# Editing an antibody against a peptidase M23 domain

A glutamate on one of the target's strands offered its carboxylate to both chains of an antibody, and both answered with hydrogen bonds. The target was a peptidase M23 domain-containing protein from Limnobacter, and the binder was an antibody Fv. Every structure and binding change here was computed from modelled interfaces, and none was measured.

Target: MDFNIEANSHVYSPVFGKVVRIAAPYKSDDRFKGLVIEGLGRYEGYQIKLFYVDPHKEIVGRTVKQGETIGTAQDLTIKYPSITNHVHFEITLNGEQIDPSRFLQEEALCKN

Starting design: VH: QVQLQQSDAELVKPGASVKISCKASGYTYPPNNMHWVKQKPEQGLEWIGYININDGYTKYNEKFKGKATLTADKSSSTAYMQLNSLTSEDSAVYFCKMPRADYWGQGTTLTVSS VL: DIVMTQSQKFMSTSLGNRVSVTCKASQNVYEAVAWFQQKPGQSPKTLIYSADLRHSGVPDRFTGSGSGTDFTLTINNVQSEDLAEYFCQQTLDYPRTFGGGTKLEIK

Computed backbone of the complex, before any changes:
Amino acid sequence: MDFNIEANSHVYSPVFGKVVRIAAPYKSDDRFKGLVIEGLGRYEGYQIKLFYVDPHKEIVGRTVKQGETIGTAQDLTIKYPSITNHVHFEITLNGEQIDPSRFLQEEALCKN
Amino acid sequence: QVQLQQSDAELVKPGASVKISCKASGYTYPPNNMHWVKQKPEQGLEWIGYININDGYTKYNEKFKGKATLTADKSSSTAYMQLNSLTSEDSAVYFCKMPRADYWGQGTTLTVSS
Amino acid sequence: DIVMTQSQKFMSTSLGNRVSVTCKASQNVYEAVAWFQQKPGQSPKTLIYSADLRHSGVPDRFTGSGSGTDFTLTINNVQSEDLAEYFCQQTLDYPRTFGGGTKLEIK
């Protein structure tokens, strides 16, 4: 699910979790990044993937609270000049796709 | 409805290698993380590592790096664990497990005997 | 590594009684603790995750409590099928670590 957000706005973790790796949305264009977060506690078994996010320094390996800032939205217009800027958001539970609308709090994810 | 089916018990000699499988069924999508756990009566339960079946990402307990190698076949929703340079200390029951849920494999007994 | 300690290795009780199994973490693990039941010759089964959330299908006589470093699994109205070993696990950090187990016997 794509979520409209201004470039350089803060992006927040939707779960109590651990940032386990940097994600790459494109194999041939390394300007764009993202994060993979594994849920903890009540979110055990969840995996969160976010694209078009510049991660905070040293974030990989950190435990993050729900609503903690994890990075800033990237500027997609450097690749797609007419695009509405957004972050891409995926949630799975043990591999099953989950509707992100249940876990998206627009204020928590889009909050500057 | 979800089941984790592991390969049969193995009896092997020291120095050999073995590859244990864990097939997930009852899904329409490949599972994410498949964890592996070792159980010995005198040492309890030890976490070996996990593999994300969808993308191949692995994380290992440092104690098992070099001993265990985790791989997966996404199309068959099957995770594999290869154990190398076997010694009697590797004799145990090995389980695969998915997080959170009550999805444990039935266990694979490995006996390393000279 | 985070050490999980179950100080009671054995417990004995009678049908209908209430028992509590304890688990202590060597550092703050928040609520990231799971409890498993393992009957002789079987795979473990998940009872509790996130310290106090019961897994689907687990009888409500099993309750989990605690946060931080001290955790408890309570079994109310003990039944004969509760003859098992009980393990805690921290699910906060890697490597995942388990308690040494507590064997429950029913006299």
């Amino acid at each position: 699910m794509d979520f409209n957000i201004e470039a350089n706005s803060h992006v927040y973790s939707p779960v109590f979790g651990k940032v386990v790796r940097i994600a790459a949305p494109y194999k041939s264009d390394d300007r764009f990044k993202g994060l993979v977060i594994e849920g903890l506690g009540r979110y055990e078994g969840y995996q969160i993937k976010l694209f078009y996010v510049d991660p905070h320094k040293e974030i990989v390996g950190r435990t993050v609270k729900q609503g903690e800032t994890i990075g800033t939205a990237q500027d997609l217009t450097i690749k797609y000049p007419s695009i509405t800027n957004h972050v891409h958001f995926e949630i799975t539970l043990n591999g099953e796709q989950i509707d992100p609308s249940r876990f998206l709090q627009e204020e928590a994810l889009c909050k500057n | 409805q979800v089941q984790l089916q592991q390969s049969d018990a193995e009896l092997v000699k020291p120095g050999a290698s073995v590859k244990i499988s864990c097939k997930a069924s009852g899904y329409t999508y490949p599972p994410n993380n498949m964890h592996w756990v070792k159980q010995k009566p005198e040492q309890g339960l030890e976490w070996i590592g996990y593999i994300n079946i969808n993308d191949g990402y692995t994380k290992y307990n440092e104690k098992f790096k070099g001993k265990a190698t985790l791989t997966a076949d996404k199309s068959s929703s099957t995770a594999y664990m290869q154990l190398n340079s076997l010694t009697s200390e590797d004799s145990a029951v090995y389980f695969c497990k998915m997080p959170r849920a009550d999805y444990w494999g039935q266990g694979t007994t490995l006996t390393v005997s000279s | 590594d985070i050490v999980m300690t179950q100080s009671q290795k054995f417990m004995s009780t009678s049908l209908g009684n209430r028992v509590s199994v304890t688990c202590k973490a060597s550092q703050n693990v928040y609520e990231a603790v799971a409890w498993f039941q393992q009957k002789p010759g079987q795979s473990p089964k998940t009872l509790i995750y996130s310290a106090d959330l019961r897994h689907s299908g687990v009888p409500d006589r099993f309750t989990g409590s605690g946060s931080g470093t001290d955790f408890t699994l309570t079994i109310n109205n003990v039944q004969s099928e509760d003859l098992a070993e009980y393990f805690c696990q921290q699910t906060l950090d890697y490597p995942r670590t388990f308690g040494g187990g507590t064997k429950l016997e029913i006299k």

Numbering runs sequentially along each chain, so it may differ from standard antibody schemes. That glutamate, target Glu38, was held by VH Asn33, VH Tyr50 and VL Tyr94. The starting antibody served as the first working design.

## VH tyrosine 29 to glutamine, VH arginine 100 to glutamine

This double glutamine mutant, built from the working design, was predicted to be the far weaker binder. VH Tyr29 had grazed target Gly95, while VH Arg100 in CDR-H3 had rested against target Glu44. Removing a positive charge beside that acid may have hurt, but the mutant had no reliable pose to confirm it.

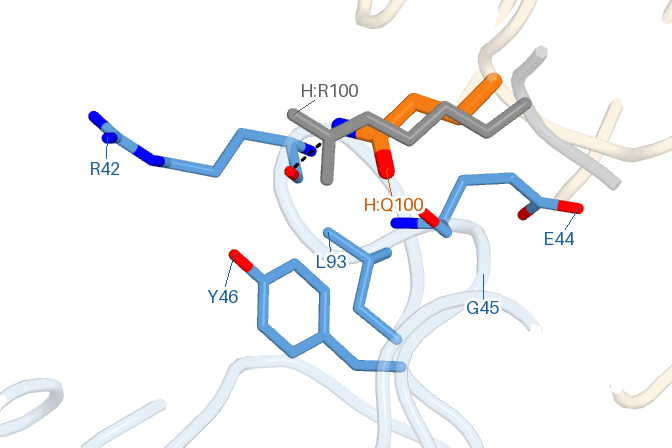
VH arginine 100 to glutamine near target Arg42 and Glu44, with the old side chain gray, the new one orange and the target blue. The close-ups each come from a single predicted structure, whose polar contacts are dashed; the text counts only contacts that most of the models share.

## VH proline 99 to tyrosine, VL threonine 91 to tyrosine

Basically, these tyrosines pushed predicted binding steeply downward. VH Pro99 had fitted against target Glu44 and Gly45, its backbone hydrogen-bonded to target Asn94. VL Thr91 had brushed target Leu40 and Glu44. The mutant could not be placed with confidence, perhaps because there was little room for large rings.

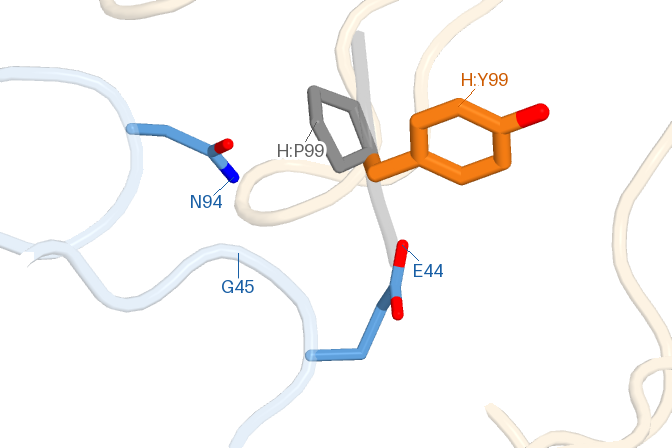
VH proline 99 to tyrosine, overlaid on the earlier pose, beside target Glu44, Gly45 and Asn94.

## VH asparagine 52 to arginine, VH proline 99 to leucine

All told, this mutant was expected to bind far more weakly. VH Asn52 had lightly touched target Arg21 and Gln47, so arginine there may have met a like charge. Leucine also removed the rigid proline ring lying against target Glu44 and Gly45. With the new pose uncertain, either edit could have been responsible.

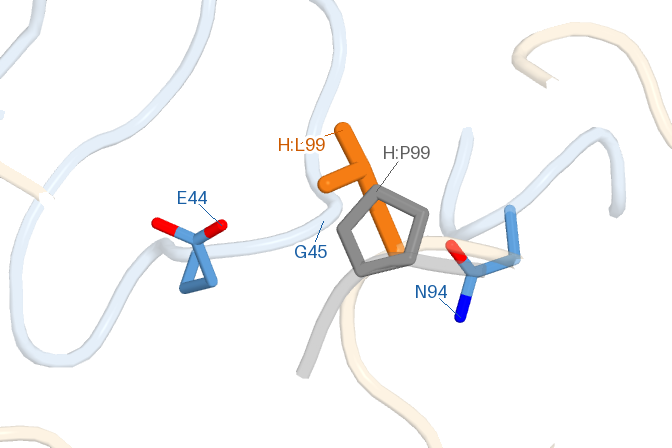
VH proline 99 to leucine, overlaid on the earlier pose, beside target Glu44, Gly45 and Asn94.

## VH proline 31 to tyrosine, VH tyrosine 50 to asparagine

The short version for this pair: much worse predicted binding. VH Pro31 had only skimmed target Asn94 and Gly95, but VH Tyr50 in CDR-H2 had hydrogen-bonded to target Glu38. Asparagine was probably too short to span that gap, though no dependable pose emerged.

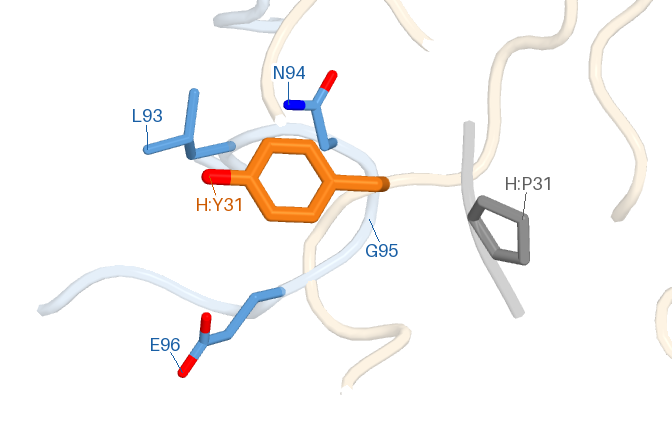
VH proline 31 to tyrosine, overlaid on the earlier pose, near target Asn94 and Gly95.

## VH arginine 100 to leucine, VL tyrosine 94 to tryptophan

Made from the still unchanged working design, this mutant was modelled as a far weaker binder. VL Tyr94 had leaned on target Lys18 and hydrogen-bonded to target Glu38, and tryptophan lacks its hydroxyl. Leucine, like glutamine earlier, removed the charge beside target Glu44. Both were plausible losses, but the new contacts stayed unresolved.

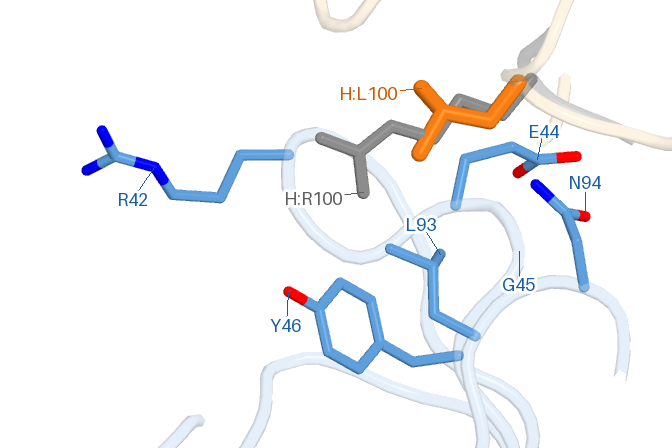
VH arginine 100 to leucine near target Arg42, Glu44 and Gly45.

## VH tyrosine 29 to phenylalanine, VH tyrosine 57 to phenylalanine

Basically, trimming these hydroxyls pushed predicted binding upward. VH Phe57 lay against target Arg21 as the tyrosine had, suggesting that the ring was enough. VH Phe29 kept a faint contact with target Gly95 and also brushed target Glu96. Such small differences did not clearly explain the gain. Both edits entered the working design.

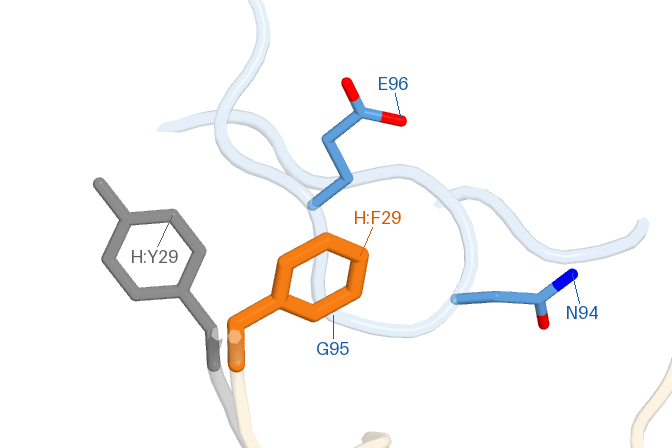
VH tyrosine 29 to phenylalanine near target Asn94, Gly95 and Glu96.

## VH asparagine 32 to glutamine, VL serine 50 to glutamine

All told, this mutant was computed to bind much more weakly. VH Asn32 had hydrogen-bonded to target Thr92. VL Ser50 had nestled against target Gly41 and Arg42, bonding to the latter's backbone. The longer glutamines may have overshot these close partners, although their placement was uncertain.

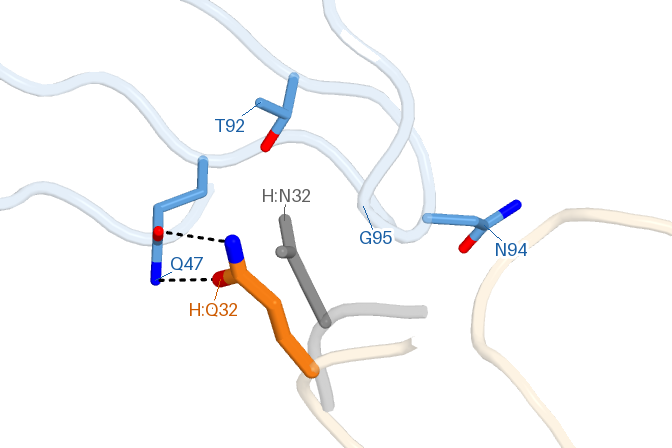
VH asparagine 32 to glutamine near target Gln47, Thr92 and Asn94.

## VH phenylalanine 57 to glutamate, VL leucine 92 to methionine

The short version here: binding was expected to be far worse. VH Glu57 traded ring packing for a salt bridge with target Arg21, and VL Met92 settled against target Thr63, which leucine had only grazed. Elsewhere, VH Tyr50 lost its packing against target Glu38, while VH Asn52 and Arg100 lost hydrogen bonds to target Gln47 and the Glu44 backbone, respectively. The new salt bridge apparently could not compensate.

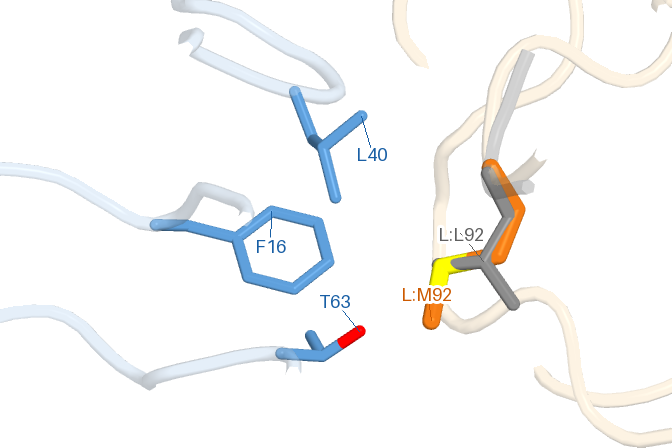
VL leucine 92 to methionine near target Phe16, Leu40 and Thr63.

## VH phenylalanine 57 to histidine, VH methionine 98 to alanine

Against the working design it came from, this mutant was the far weaker predicted binder. VH His57 still met target Arg21, but VH Ala98 lost methionine's contact with target Asn94. VH Tyr50 and Pro99 stopped packing against target Glu38 and Glu44, respectively, and VH Asn52 lost its bond to target Gln47. Smaller side chains may have left the neighboring loops less well supported.

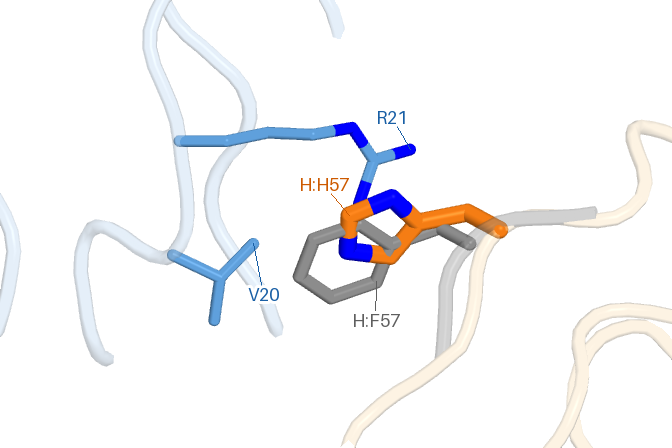
VH phenylalanine 57 to histidine beside target Val20 and Arg21.

## VH asparagine 32 to aspartate, VL alanine 32 to valine

Basically, this pair moved computed binding upward. VH Asp32, about the size of asparagine, kept the hydrogen bond to target Thr92, lay against target Asn94 and Gly95, and bonded to the Gly95 backbone. Where alanine had scarcely reached target Gly41, VL Val32 pressed against target Phe16, Leu40 and Gly41, plausibly filling a hydrophobic gap.

VH Asp55 also gained a salt bridge to target Lys49, and the VL Leu92 backbone bonded to target Lys18, while VL Glu31 eased off target Phe16. Both edits were carried forward, their separate contributions unknown.

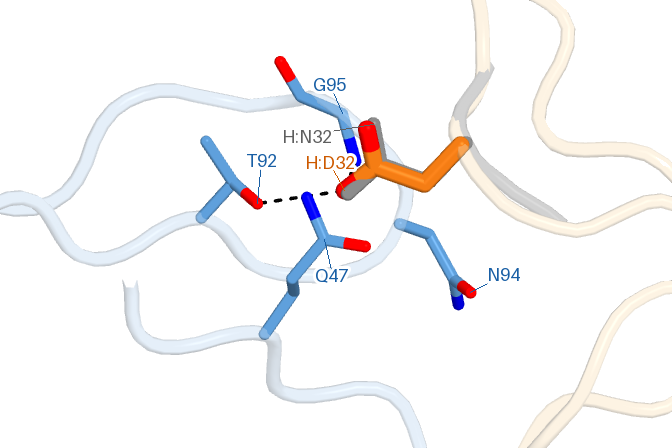
VH asparagine 32 to aspartate near target Thr92, Asn94 and Gly95.

## VH aspartate 55 to asparagine, VL leucine 53 to isoleucine

All told, this mutant was predicted to bind far more weakly. VH Asp55 had formed salt bridges with target Arg21 and Lys49, which neutral asparagine cannot do. VL Leu53 had rested on target Arg42, and isoleucine branches differently. The lost charge seemed the likelier cause, but there was no trustworthy pose to check.

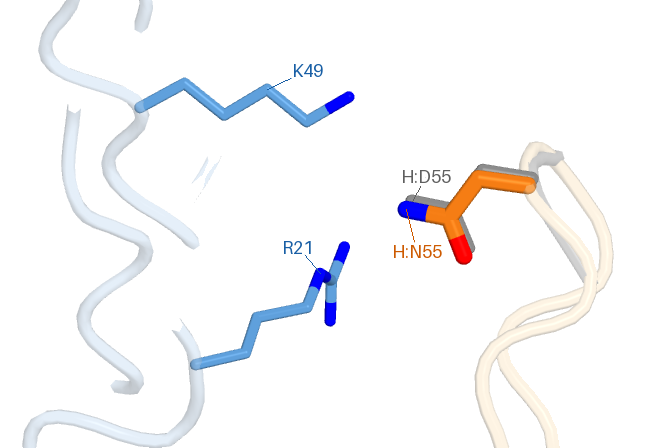
VH aspartate 55 to asparagine, overlaid on the earlier pose, beside target Arg21 and Lys49.

## VH proline 30 to threonine, VL glutamate 31 to aspartate

The short version for these edits: better predicted binding. Like their predecessors, both residues sat at the fringe, VH Thr30 by target Asn94 and Gly95, and VL Asp31 by target Phe16 and now Gly41. Nearby, VH Tyr27 gained a hydrogen bond to the target Asn94 backbone, perhaps because CDR-H1 could relax without that proline. VH Asp32 lost its packing against target Gly95, and VL Leu92 its bond to target Lys18. Both edits joined the working design.

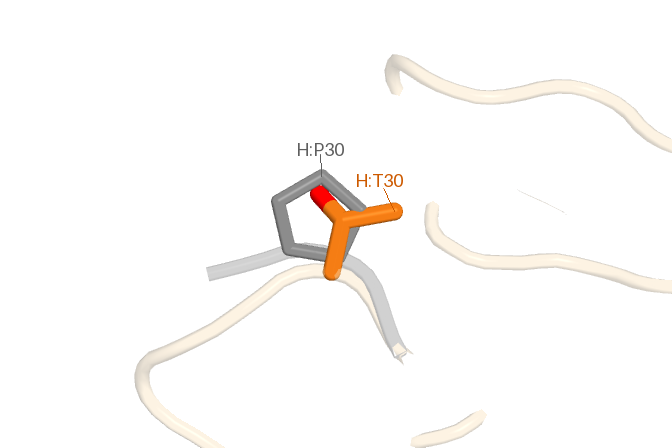
VH proline 30 to threonine, with no target residue close enough to draw.

## VH aspartate 55 to proline, VL arginine 96 to glycine

Built from the updated working design, this mutant was computed to be the far weaker binder. VH Asp55 had paired with target Arg21 and Lys49, and VL Arg96 with target Glu44. Neither replacement can form a salt bridge, and both can alter loop shape, which may explain why no convincing pose appeared.

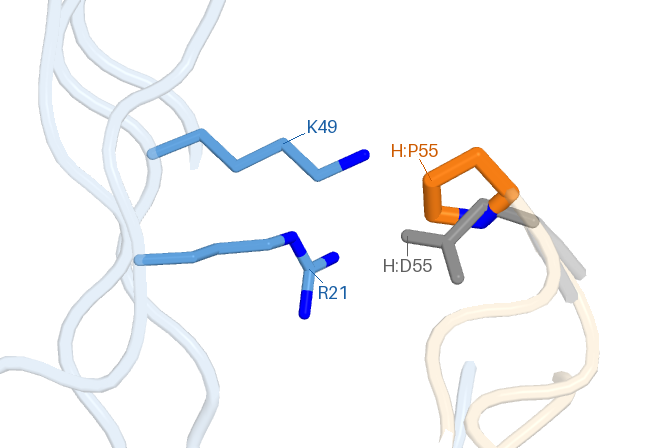
VH aspartate 55 to proline, overlaid on the earlier pose, beside target Arg21 and Lys49.

## VH tyrosine 27 to glycine, VL tyrosine 49 to leucine

Basically, removing these rings pushed modelled binding downward. VH Tyr27 had lain against target Asn94 and bonded to its backbone, while VL Tyr49, in the framework, had skimmed target Gly41 and Arg42. Neither replacement held a steady contact, and VH Asp55 lost its bridge to target Lys49. New packing by VH Phe29 on target Asn94 and VH Asp32 on target Gly95 apparently fell short of compensating.

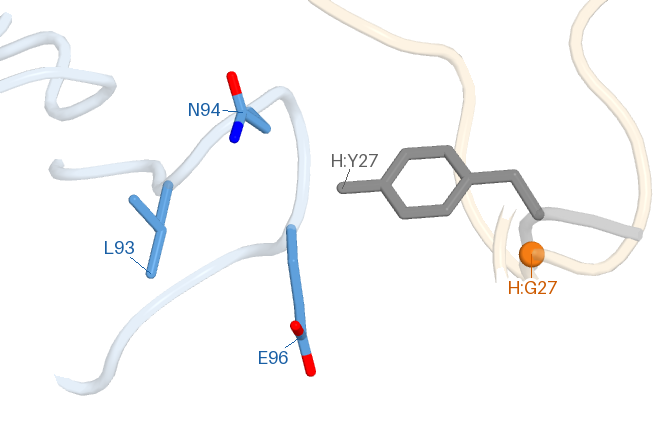
VH tyrosine 27 to glycine near target Leu93, Asn94 and Glu96.

## VH aspartate 55 to glutamate, VL serine 50 to aspartate

All told, this mutant was expected to bind more weakly. VH Glu55 kept the bridges to target Arg21 and Lys49 and added a hydrogen bond to target Gln47. VL Asp50 formed a salt bridge with target Arg42 in place of serine's bond to its backbone. VH Asp32 regained packing against target Gly95, but VH Tyr27 let go of target Asn94. The lost backbone bonds may have outweighed the gains.

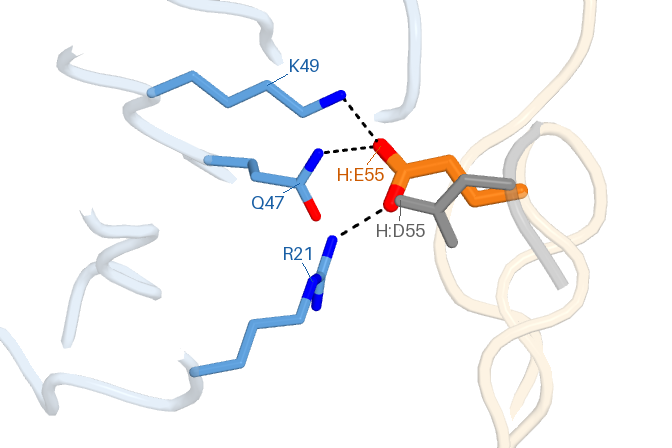
VH aspartate 55 to glutamate beside target Arg21, Gln47 and Lys49.

## What this target wanted

The best design carried VH Phe29, Thr30, Asp32 and Phe57 with VL Asp31 and Val32. It had a confidently modelled interface and far better predicted binding than the start.

Final design: VH: QVQLQQSDAELVKPGASVKISCKASGYTFTPDNMHWVKQKPEQGLEWIGYININDGFTKYNEKFKGKATLTADKSSSTAYMQLNSLTSEDSAVYFCKMPRADYWGQGTTLTVSS VL: DIVMTQSQKFMSTSLGNRVSVTCKASQNVYDVVAWFQQKPGQSPKTLIYSADLRHSGVPDRFTGSGSGTDFTLTINNVQSEDLAEYFCQQTLDYPRTFGGGTKLEIK

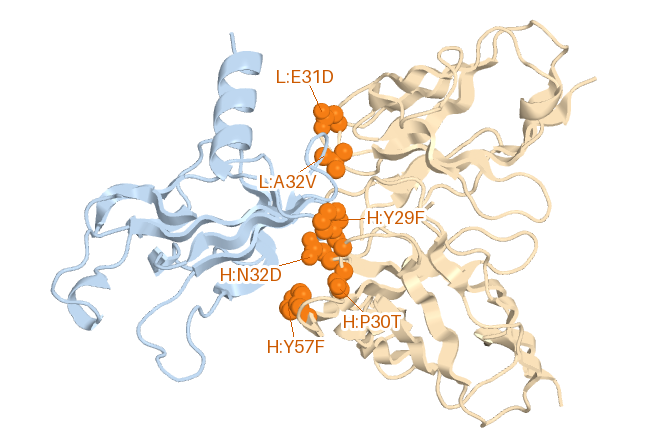
The final complex, with the target pale blue, the binder pale orange and the changed side chains as orange spheres.

Because edits came in pairs, lessons about single positions remained inferences. The predictions favored matching the target's charges: a short acid at VH 55 for target Arg21 and Lys49, and arginines at VH 100 and VL 96 near target Glu44. They also favored tyrosines at VH 50 and VL 94 to hydrogen-bond with target Glu38.

Around target Thr92 to Gly95, the preferred partners were VH Tyr27, Asp32, Met98 and Pro99. Elsewhere, the predictions favored a phenyl ring at VH 57 against target Arg21, a compact hydrophobic side chain at VL 32 against target Phe16 and Leu40, and a small hydrogen-bonding one at VL 50 for the target Arg42 backbone.

They argued against adding bulk at VH 99, lengthening close polar contacts, removing paired charges, and trading good packing or a backbone hydrogen bond for a new salt bridge.